The target is an ImmA/IrrE family metallo-endopeptidase from Rothia, or possibly one domain of it.

Target sequence: MLFEHTFDLPVPIPPHIEIHPTHLTHAAAYTDGIKCIWIDRTLTRIEARCAITHELMHIARGDTCATSKRERRARRATALALLPRIPHGIKDMPLQTVADEHNVTPAVLTDRILIERGEL

Starting binder sequence: SAEEELERLIERLHRAIVRFFDTKTRLEKNPGDERLRRRLERAKRRALRLYRRVAARAREMGLNPDEELKKHRIPAKEVLES

A model of the two together, with the target as the first chain:
Amino acid sequence: MLFEHTFDLPVPIPPHIEIHPTHLTHAAAYTDGIKCIWIDRTLTRIEARCAITHELMHIARGDTCATSKRERRARRATALALLPRIPHGIKDMPLQTVADEHNVTPAVLTDRILIERGEL
Amino acid sequence: SAEEELERLIERLHRAIVRFFDTKTRLEKNPGDERLRRRLERAKRRALRLYRRVAARAREMGLNPDEELKKHRIPAKEVLES
């Protein structure tokens, strides 16, 4: 798949999945939880990588409705898929610098740190 | 309960947003389809109504509506202007 290579995704995209670049305000991406991902076409490469991974986690579990528990689960799965090991140097470097080195957003890195602390 | 009612409204809002984007995608593939245009307008109106109902219900419970949407990863209503 073109999207798998372009964004270096940590999981393959199932063949039935439709990714629709579109114009989104105030959101990076959205999904029906079944097969469609709508993604903002102005995202950076790293942002798209994280956003697509997140929506794939919803689809993998069949999250066809929004709940806070399902969102928390997707955040956890996303952070672990993108950062299987906790990055080095978190205490010694700006959060953005560490996130950039590992091709993730600061939000994903923050989630990964929370997982390590038992807080997510 | 009040929490269950709010969760139900948020679920309805999610589905309305999905229907909006699905219709938008179909219309982009068939731009002259007047039936799809009317469906898109209806989907938008329904979603906006649900945004208002969610906000009202959250305020009745003493919650911040924007934080409730964010907690459930529901985009701001301006997404419907895309």
């Amino acid at each position: 798949m073109l999207f798998e290579h372009t964004f270096d995704l940590p999981v393959p995209i199932p063949p039935h999945i439709e990714i629709h670049p579109t114009h989104l305000t105030h959101a990076a991406a959205y999904t029906d939880g079944i097969k469609c991902i709508w993604i903002d076409r102005t995202l950076t490469r790293i942002e798209a990588r994280c956003a697509i991974t997140h929506e794939l986690m919803h689809i993998a579990r069949g999250d066809t409705c929004a709940t806070s528990k399902r969102e928390r689960r997707a955040r956890r799965a996303t952070a672990l898929a993108l950062l299987p090991r906790i990055p080095h140097g978190i205490k010694d470097m700006p959060l953005q610098t560490v996130a950039d080195e590992h091709n993730v957003t600061p939000a994903v890195l923050t989630d990964r740190i929370l997982i390590e602390r038992g807080e997510l | 309960s009040a929490e269950e009612e709010l969760e139900r409204l948020i679920e309805r809002l999610h589905r309305a947003i999905v229907r909006f984007f699905d219709t938008k995608t179909r219309l982009e593939k068939n731009p002259g389809d007047e039936r799809l245009r009317r469906r898109l307008e209806r989907a938008k109106r329904r979603a906006l109504r649900l945004y208002r109902r969610v906000a009202a219900r959250a305020r009745e419970m003493g919650l911040n509506p924007d934080e409730e949407l964010k907690k459930h990863r529901i985009p701001a209503k301006e997404v419907l202007e895309s």

None of these binders has been made or tested, so every structure and binding effect is a prediction.

Real talk, is V18M bad news for binding?

Result: Yes, predicted binding suffers badly. In the starting design, V18 on the binder's first helix rests against target D32, while the mutant has no reliable pose. Methionine may be too long for the space. The starting design remains the running best.

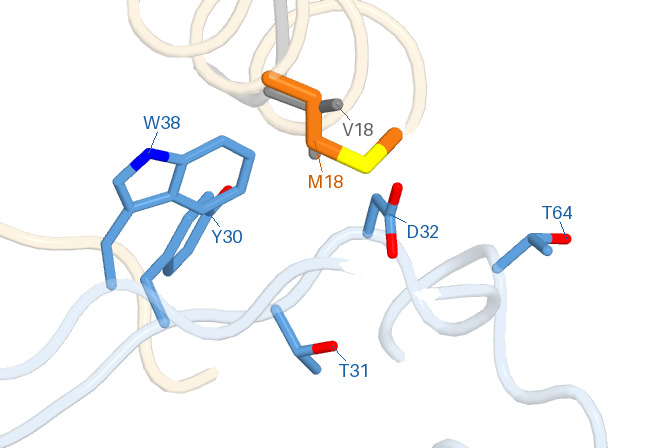
V18M near target Y30, D32 and W38, with the old side chain gray, the new one orange and target residues blue. In every panel, a dashed line is a polar contact in that particular model; the text follows the consensus of the predictions, so the two can differ.

Is K24R/H72Y an upgrade?

Result: Yes, a predicted upgrade. In helix 1, arginine keeps lysine's hydrogen bond to target T22 and adds one to the backbone of target H23. In helix 3, tyrosine gives up histidine's backbone bond to target S68 but covers A66 as well as T67 and S68. Either could be responsible, and both enter the running best.

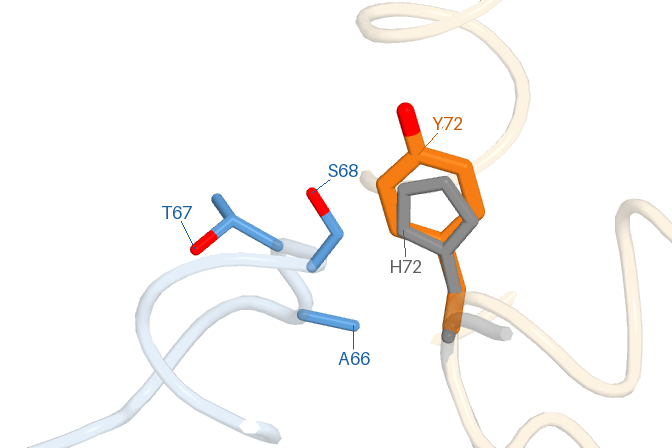
H72Y with target A66, T67 and S68.

Gain, loss or no change from T25H?

Result: A predicted loss. Binder T25 lies against target H20 and hydrogen-bonds to target W38. Histidine keeps the first contact but loses the bond, perhaps because its ring cannot put a polar atom where the hydroxyl sits.

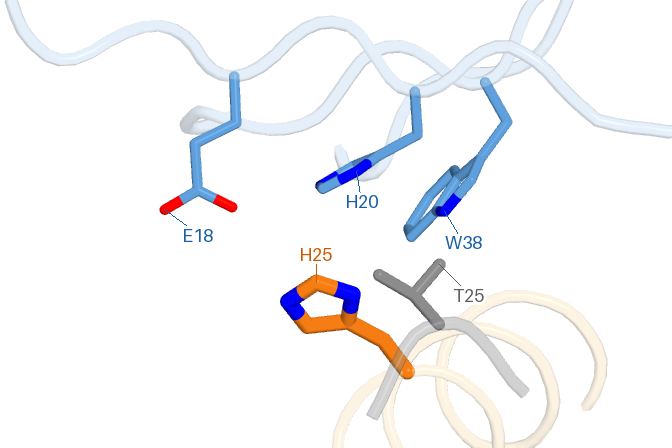
T25H with target E18, H20 and W38.

Does T25Q/K71G spell bad news for binding?

Result: Yes, binding is predicted to suffer. Glutamine hydrogen-bonds to both target H20 and W38, so extra bonds are no guarantee. Meanwhile glycine removes binder K71's contact with target S68 and may loosen helix 3, which leaves the cause open.

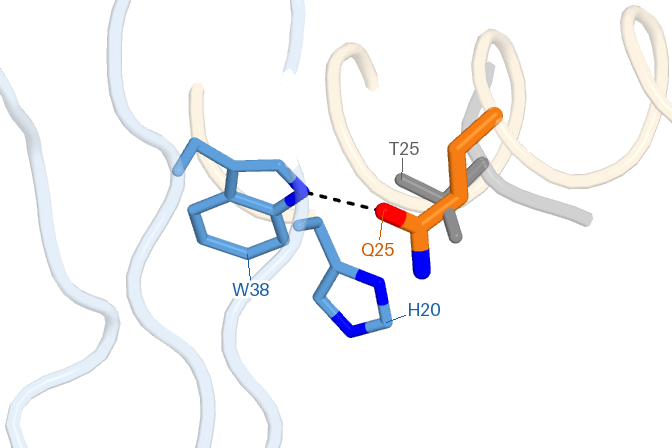
T25Q with target H20 and W38.

Is F21E/E78T an upgrade?

Result: No, a predicted downgrade. Binder F21 nestles among target L24, Y30 and W38. Glutamate bonds to Y30 but loses L24, and binder H14 lets go of Y30. Position 78 only grazes the target before and after, so a charge in this greasy patch is the likelier culprit.

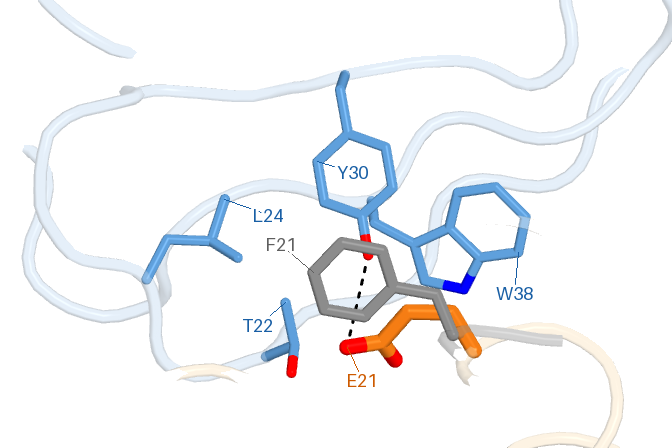
F21E with target T22, L24, Y30 and W38.

Gain, loss or no change from T25A/E28G?

Result: A large predicted loss, with no dependable pose. Alanine lacks the hydroxyl that bonds to target W38. Binder E28 only brushes target T22, but glycine there could weaken helix 1, so both may contribute.

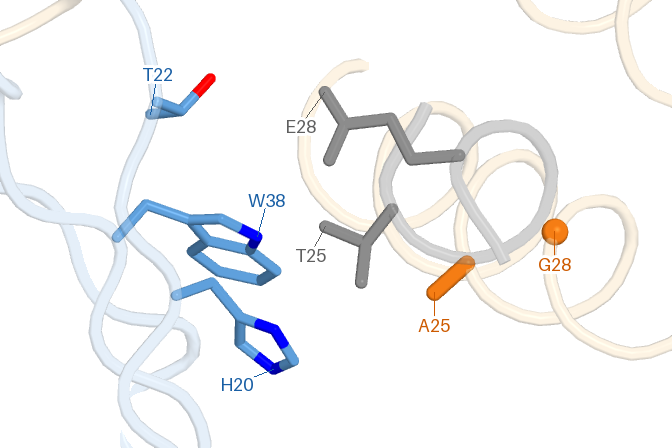
T25A/E28G with target H20, T22 and W38.

Is E11P/K29R bad news for binding?

Result: Yes, modelled binding suffers. Binder E11 leans on target C65, which proline hardly reaches, while position 29 stays on the fringe near target H20. Binder R24 also loses its bond to target H23. Proline lacks the backbone NH that a helix uses and may distort helix 1.

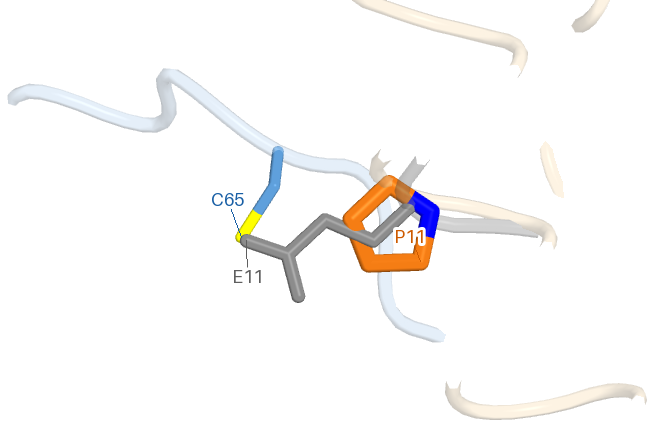
E11P with target C65.

Is K77R an upgrade?

Result: No, more of a sidegrade in the prediction. Neither lysine nor arginine at this helix 3 position holds a lasting contact with the target, and the charge is unchanged. The running best keeps K77.

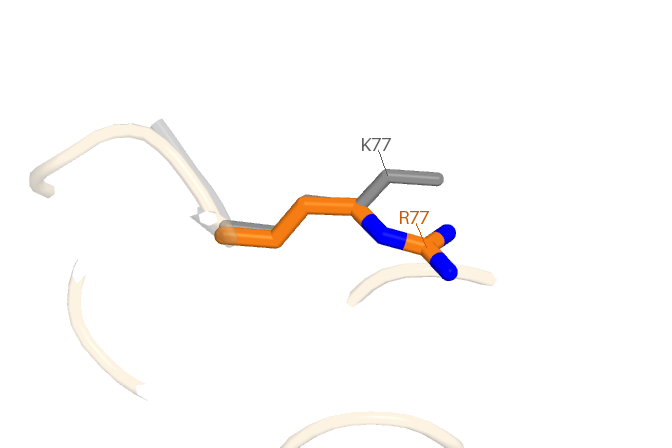
K77R, with no target residue close enough to be drawn.

Gain, loss or no change from V18S?

Result: A large predicted loss. In the running best, V18 fits against target Y30 and D32, and with serine no convincing pose emerges. Serine is probably too small and polar to fill valine's place.

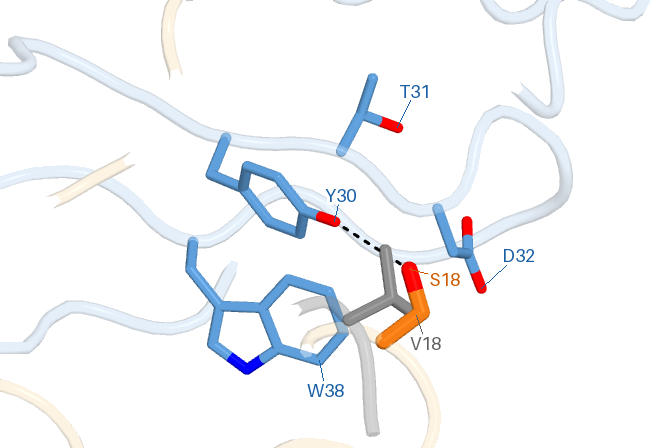
V18S with target Y30, T31, D32 and W38.

Real talk, is R24E/K29F bad news for binding?

Result: Yes, computed binding suffers. Binder R24 bonds to target T22 and the H23 backbone, whereas glutamate, which cannot donate hydrogen bonds, merely skims T22. Position 29 scarcely meets target H20 either way, so the lost bonds are the likelier cause.

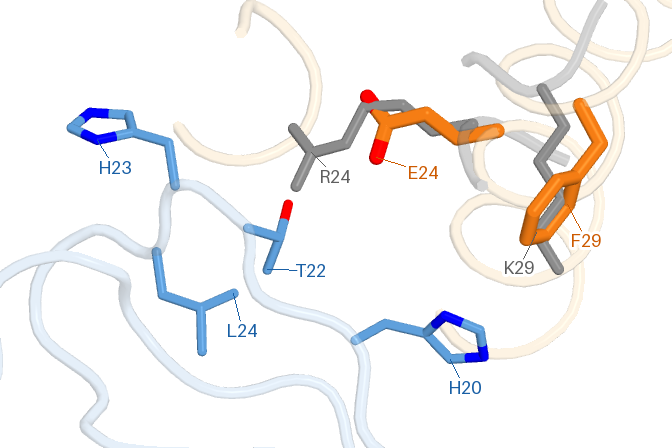
R24E/K29F with target H20, T22, H23 and L24.

Is I74N an upgrade?

Result: Yes, a predicted upgrade, and it joins the running best. Neither residue at this helix 3 position does more than graze the target. The changes lie elsewhere: binder K77 and E78 gain contacts along the target's L24–H26 loop, while binder H14 and I17 lose theirs with target Y30. Asparagine may let helix 3 settle against that loop.

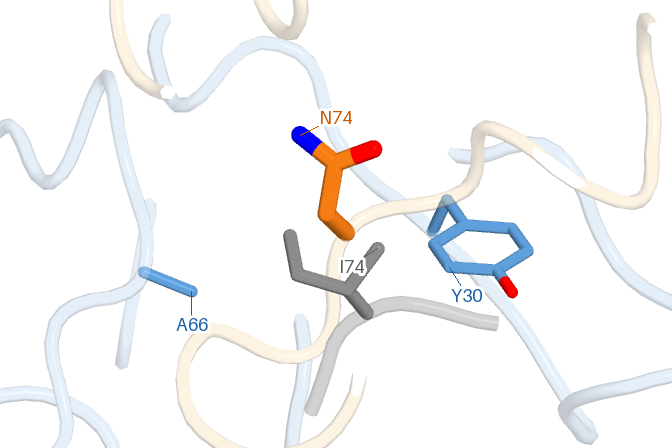
I74N with target Y30 and A66.

Gain, loss or no change from K77R/E78D?

Result: A predicted gain, and both are carried forward. Arginine lies against target H26, as lysine does. The shorter aspartate keeps glutamate's bonds to the backbone of target T25 and H26 and adds one to the T25 side chain. That points toward E78D, but the earlier neutral K77R was in a different background and cannot settle the matter.

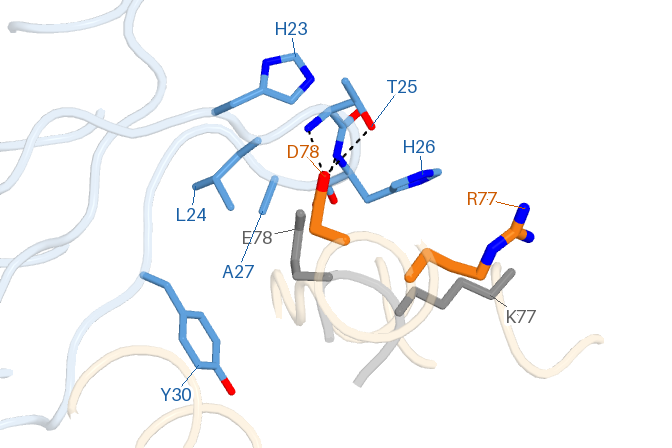
K77R/E78D with target H23 through A27 and Y30.

On this running best, is V18S bad news for binding?

Result: Yes, predicted binding again suffers badly. This time there is a pose, in which serine still meets target D32 and trades valine's packing on Y30 for a hydrogen bond. The bond apparently cannot replace a snug nonpolar fit.

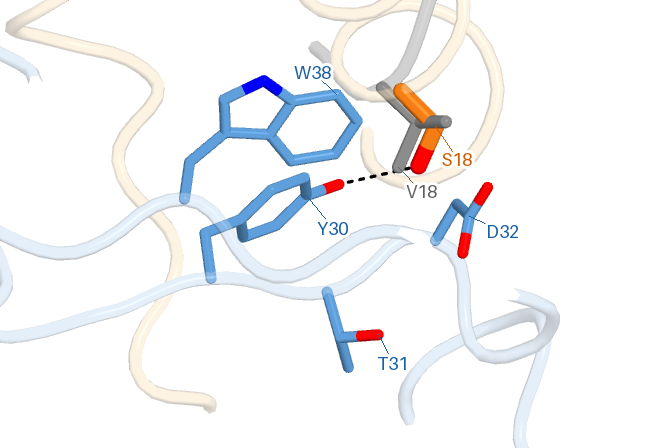
V18S with target Y30, T31, D32 and W38.

Is F21K an upgrade?

Result: No, a steep predicted downgrade. Phenylalanine sits among target L24, Y30 and W38, but the lysine mutant cannot be placed with confidence. This patch seems to tolerate neither charge.

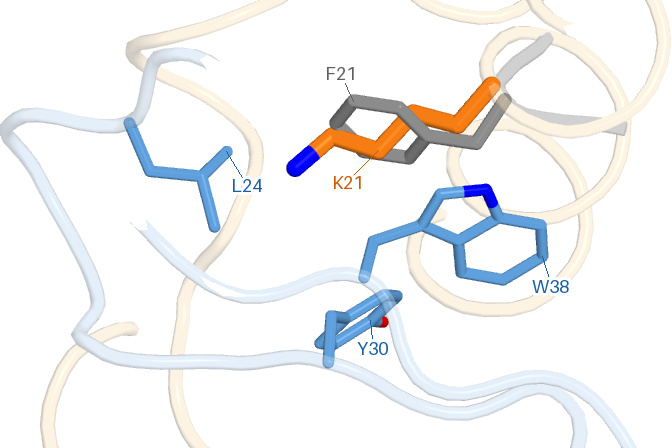
F21K, laid onto the earlier design's pose, with target L24, Y30 and W38.

Gain, loss or no change from F21W?

Result: A large predicted loss. Tryptophan touches the same target residues, L24, Y30 and W38, and only a distant bond from binder E7 to the target S68 backbone disappears. The contacts do not explain such a drop, though the larger ring may fit poorly.

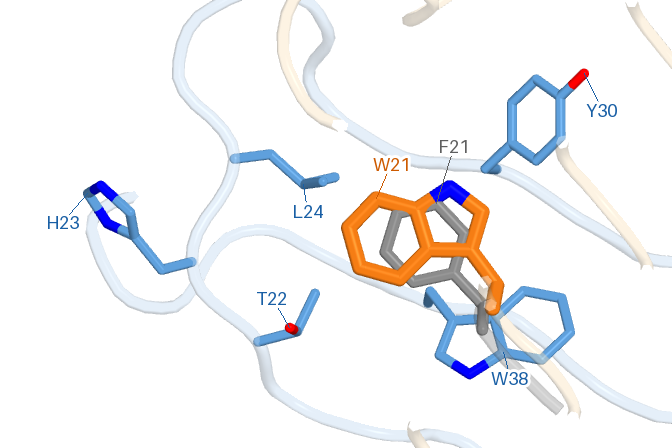
F21W with target T22, H23, L24, Y30 and W38.

Does I10K spell bad news for binding?

Result: No, good news: predicted binding rises, and K10 enters the running best. Isoleucine has no lasting target contact, while the longer lysine reaches out from helix 1 to target C65. The pose also shifts, with binder H14 gaining target D32 and T64 and binder E7 leaving target T67 and S68. The benefit may come from this reseating.

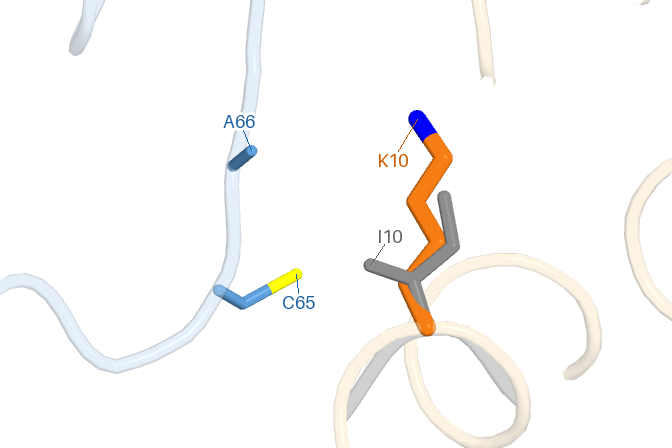
I10K, with the old binder laid onto the new pose, beside target C65 and A66.

Is T25V/E81Y an upgrade?

Result: No, a predicted downgrade. Valine has threonine's shape and still touches target H20, but cannot bond to W38. In helix 3, tyrosine stays against target H26 but loses glutamate's hydrogen bond to it. Either missing bond could matter.

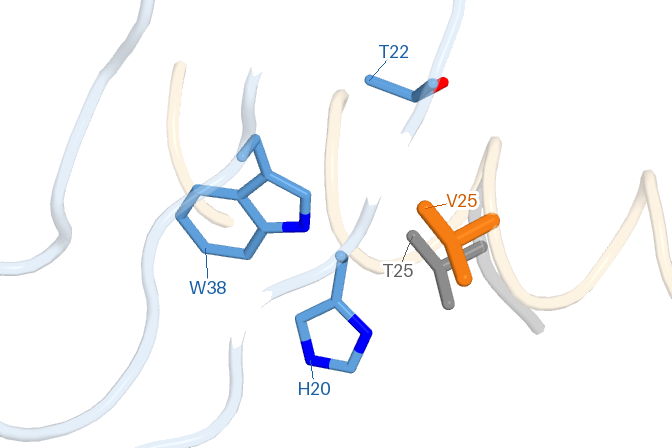
T25V with target H20, T22 and W38.

Gain, loss or no change from P75F/D78E?

Result: A large predicted loss, with no trustworthy pose. Binder P75 tucks against target A27 and Y30, while D78 bonds to the backbone of target T25, H26 and A27. Glutamate at 78 is tolerated in earlier designs, so phenylalanine's bulk is the stronger suspect.

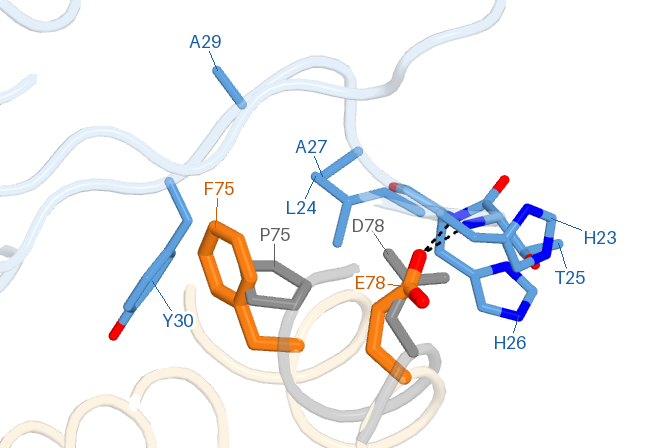
P75F/D78E with target H23 through A27, A29 and Y30.

Real talk, is N74E bad news for binding?

Result: Yes, binding is expected to suffer. In the running best, N74 touches target H26 and A27 and hydrogen-bonds to the H26 backbone. Glutamate keeps the contact but loses the bond, plausibly because it is longer and has no amide to donate one.

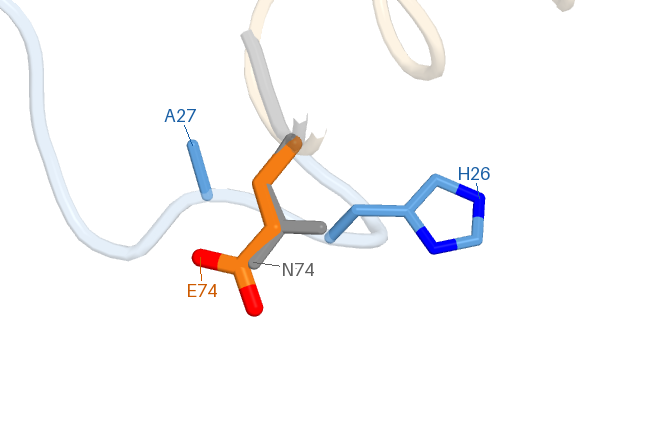
N74E with target H26 and A27.

The best design overall carries I10K/K24R/H72Y/I74N/K77R/E78D. It has a confidently modelled interface and is predicted to bind far better than the start.

Final sequence: SAEEELERLKERLHRAIVRFFDTRTRLEKNPGDERLRRRLERAKRRALRLYRRVAARAREMGLNPDEELKKYRNPARDVLES

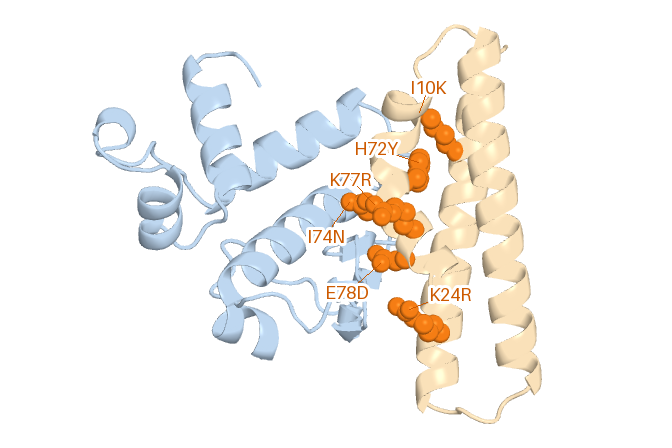
The final complex, with the target pale blue, the binder pale orange and side chains that differ from the start as orange spheres.

So what does this target want from a binder? On helix 1, the predictions favor a closely fitted nonpolar center, with valine at 18 against target D32 and W38 and phenylalanine at 21 among target L24, Y30 and W38. Around it they favor hydrogen-bonding side chains: H14 for target Y30 and D32, R24 for target T22 and H23, and a small hydroxyl-bearing T25 for target W38. A long side chain such as K10 reaches target C65.

On helix 3, they favor short polar residues, N74 and D78, that bond to the backbone of the target's T25–A27 loop, with a compact P75 between them and R77 and E81 against target H26. Binder Y72 covers target A66, and binder K71 forms salt bridges with target E55 and E71, although neither is varied alone.

The predictions argue against methionine or serine at 18, charge or a larger ring at 21, and giving up the hydrogen bonds at 24, 25 or 74. Less certainly, since these mutations come in pairs, they discourage bulk at 75 and new glycines or prolines in the contacting helices.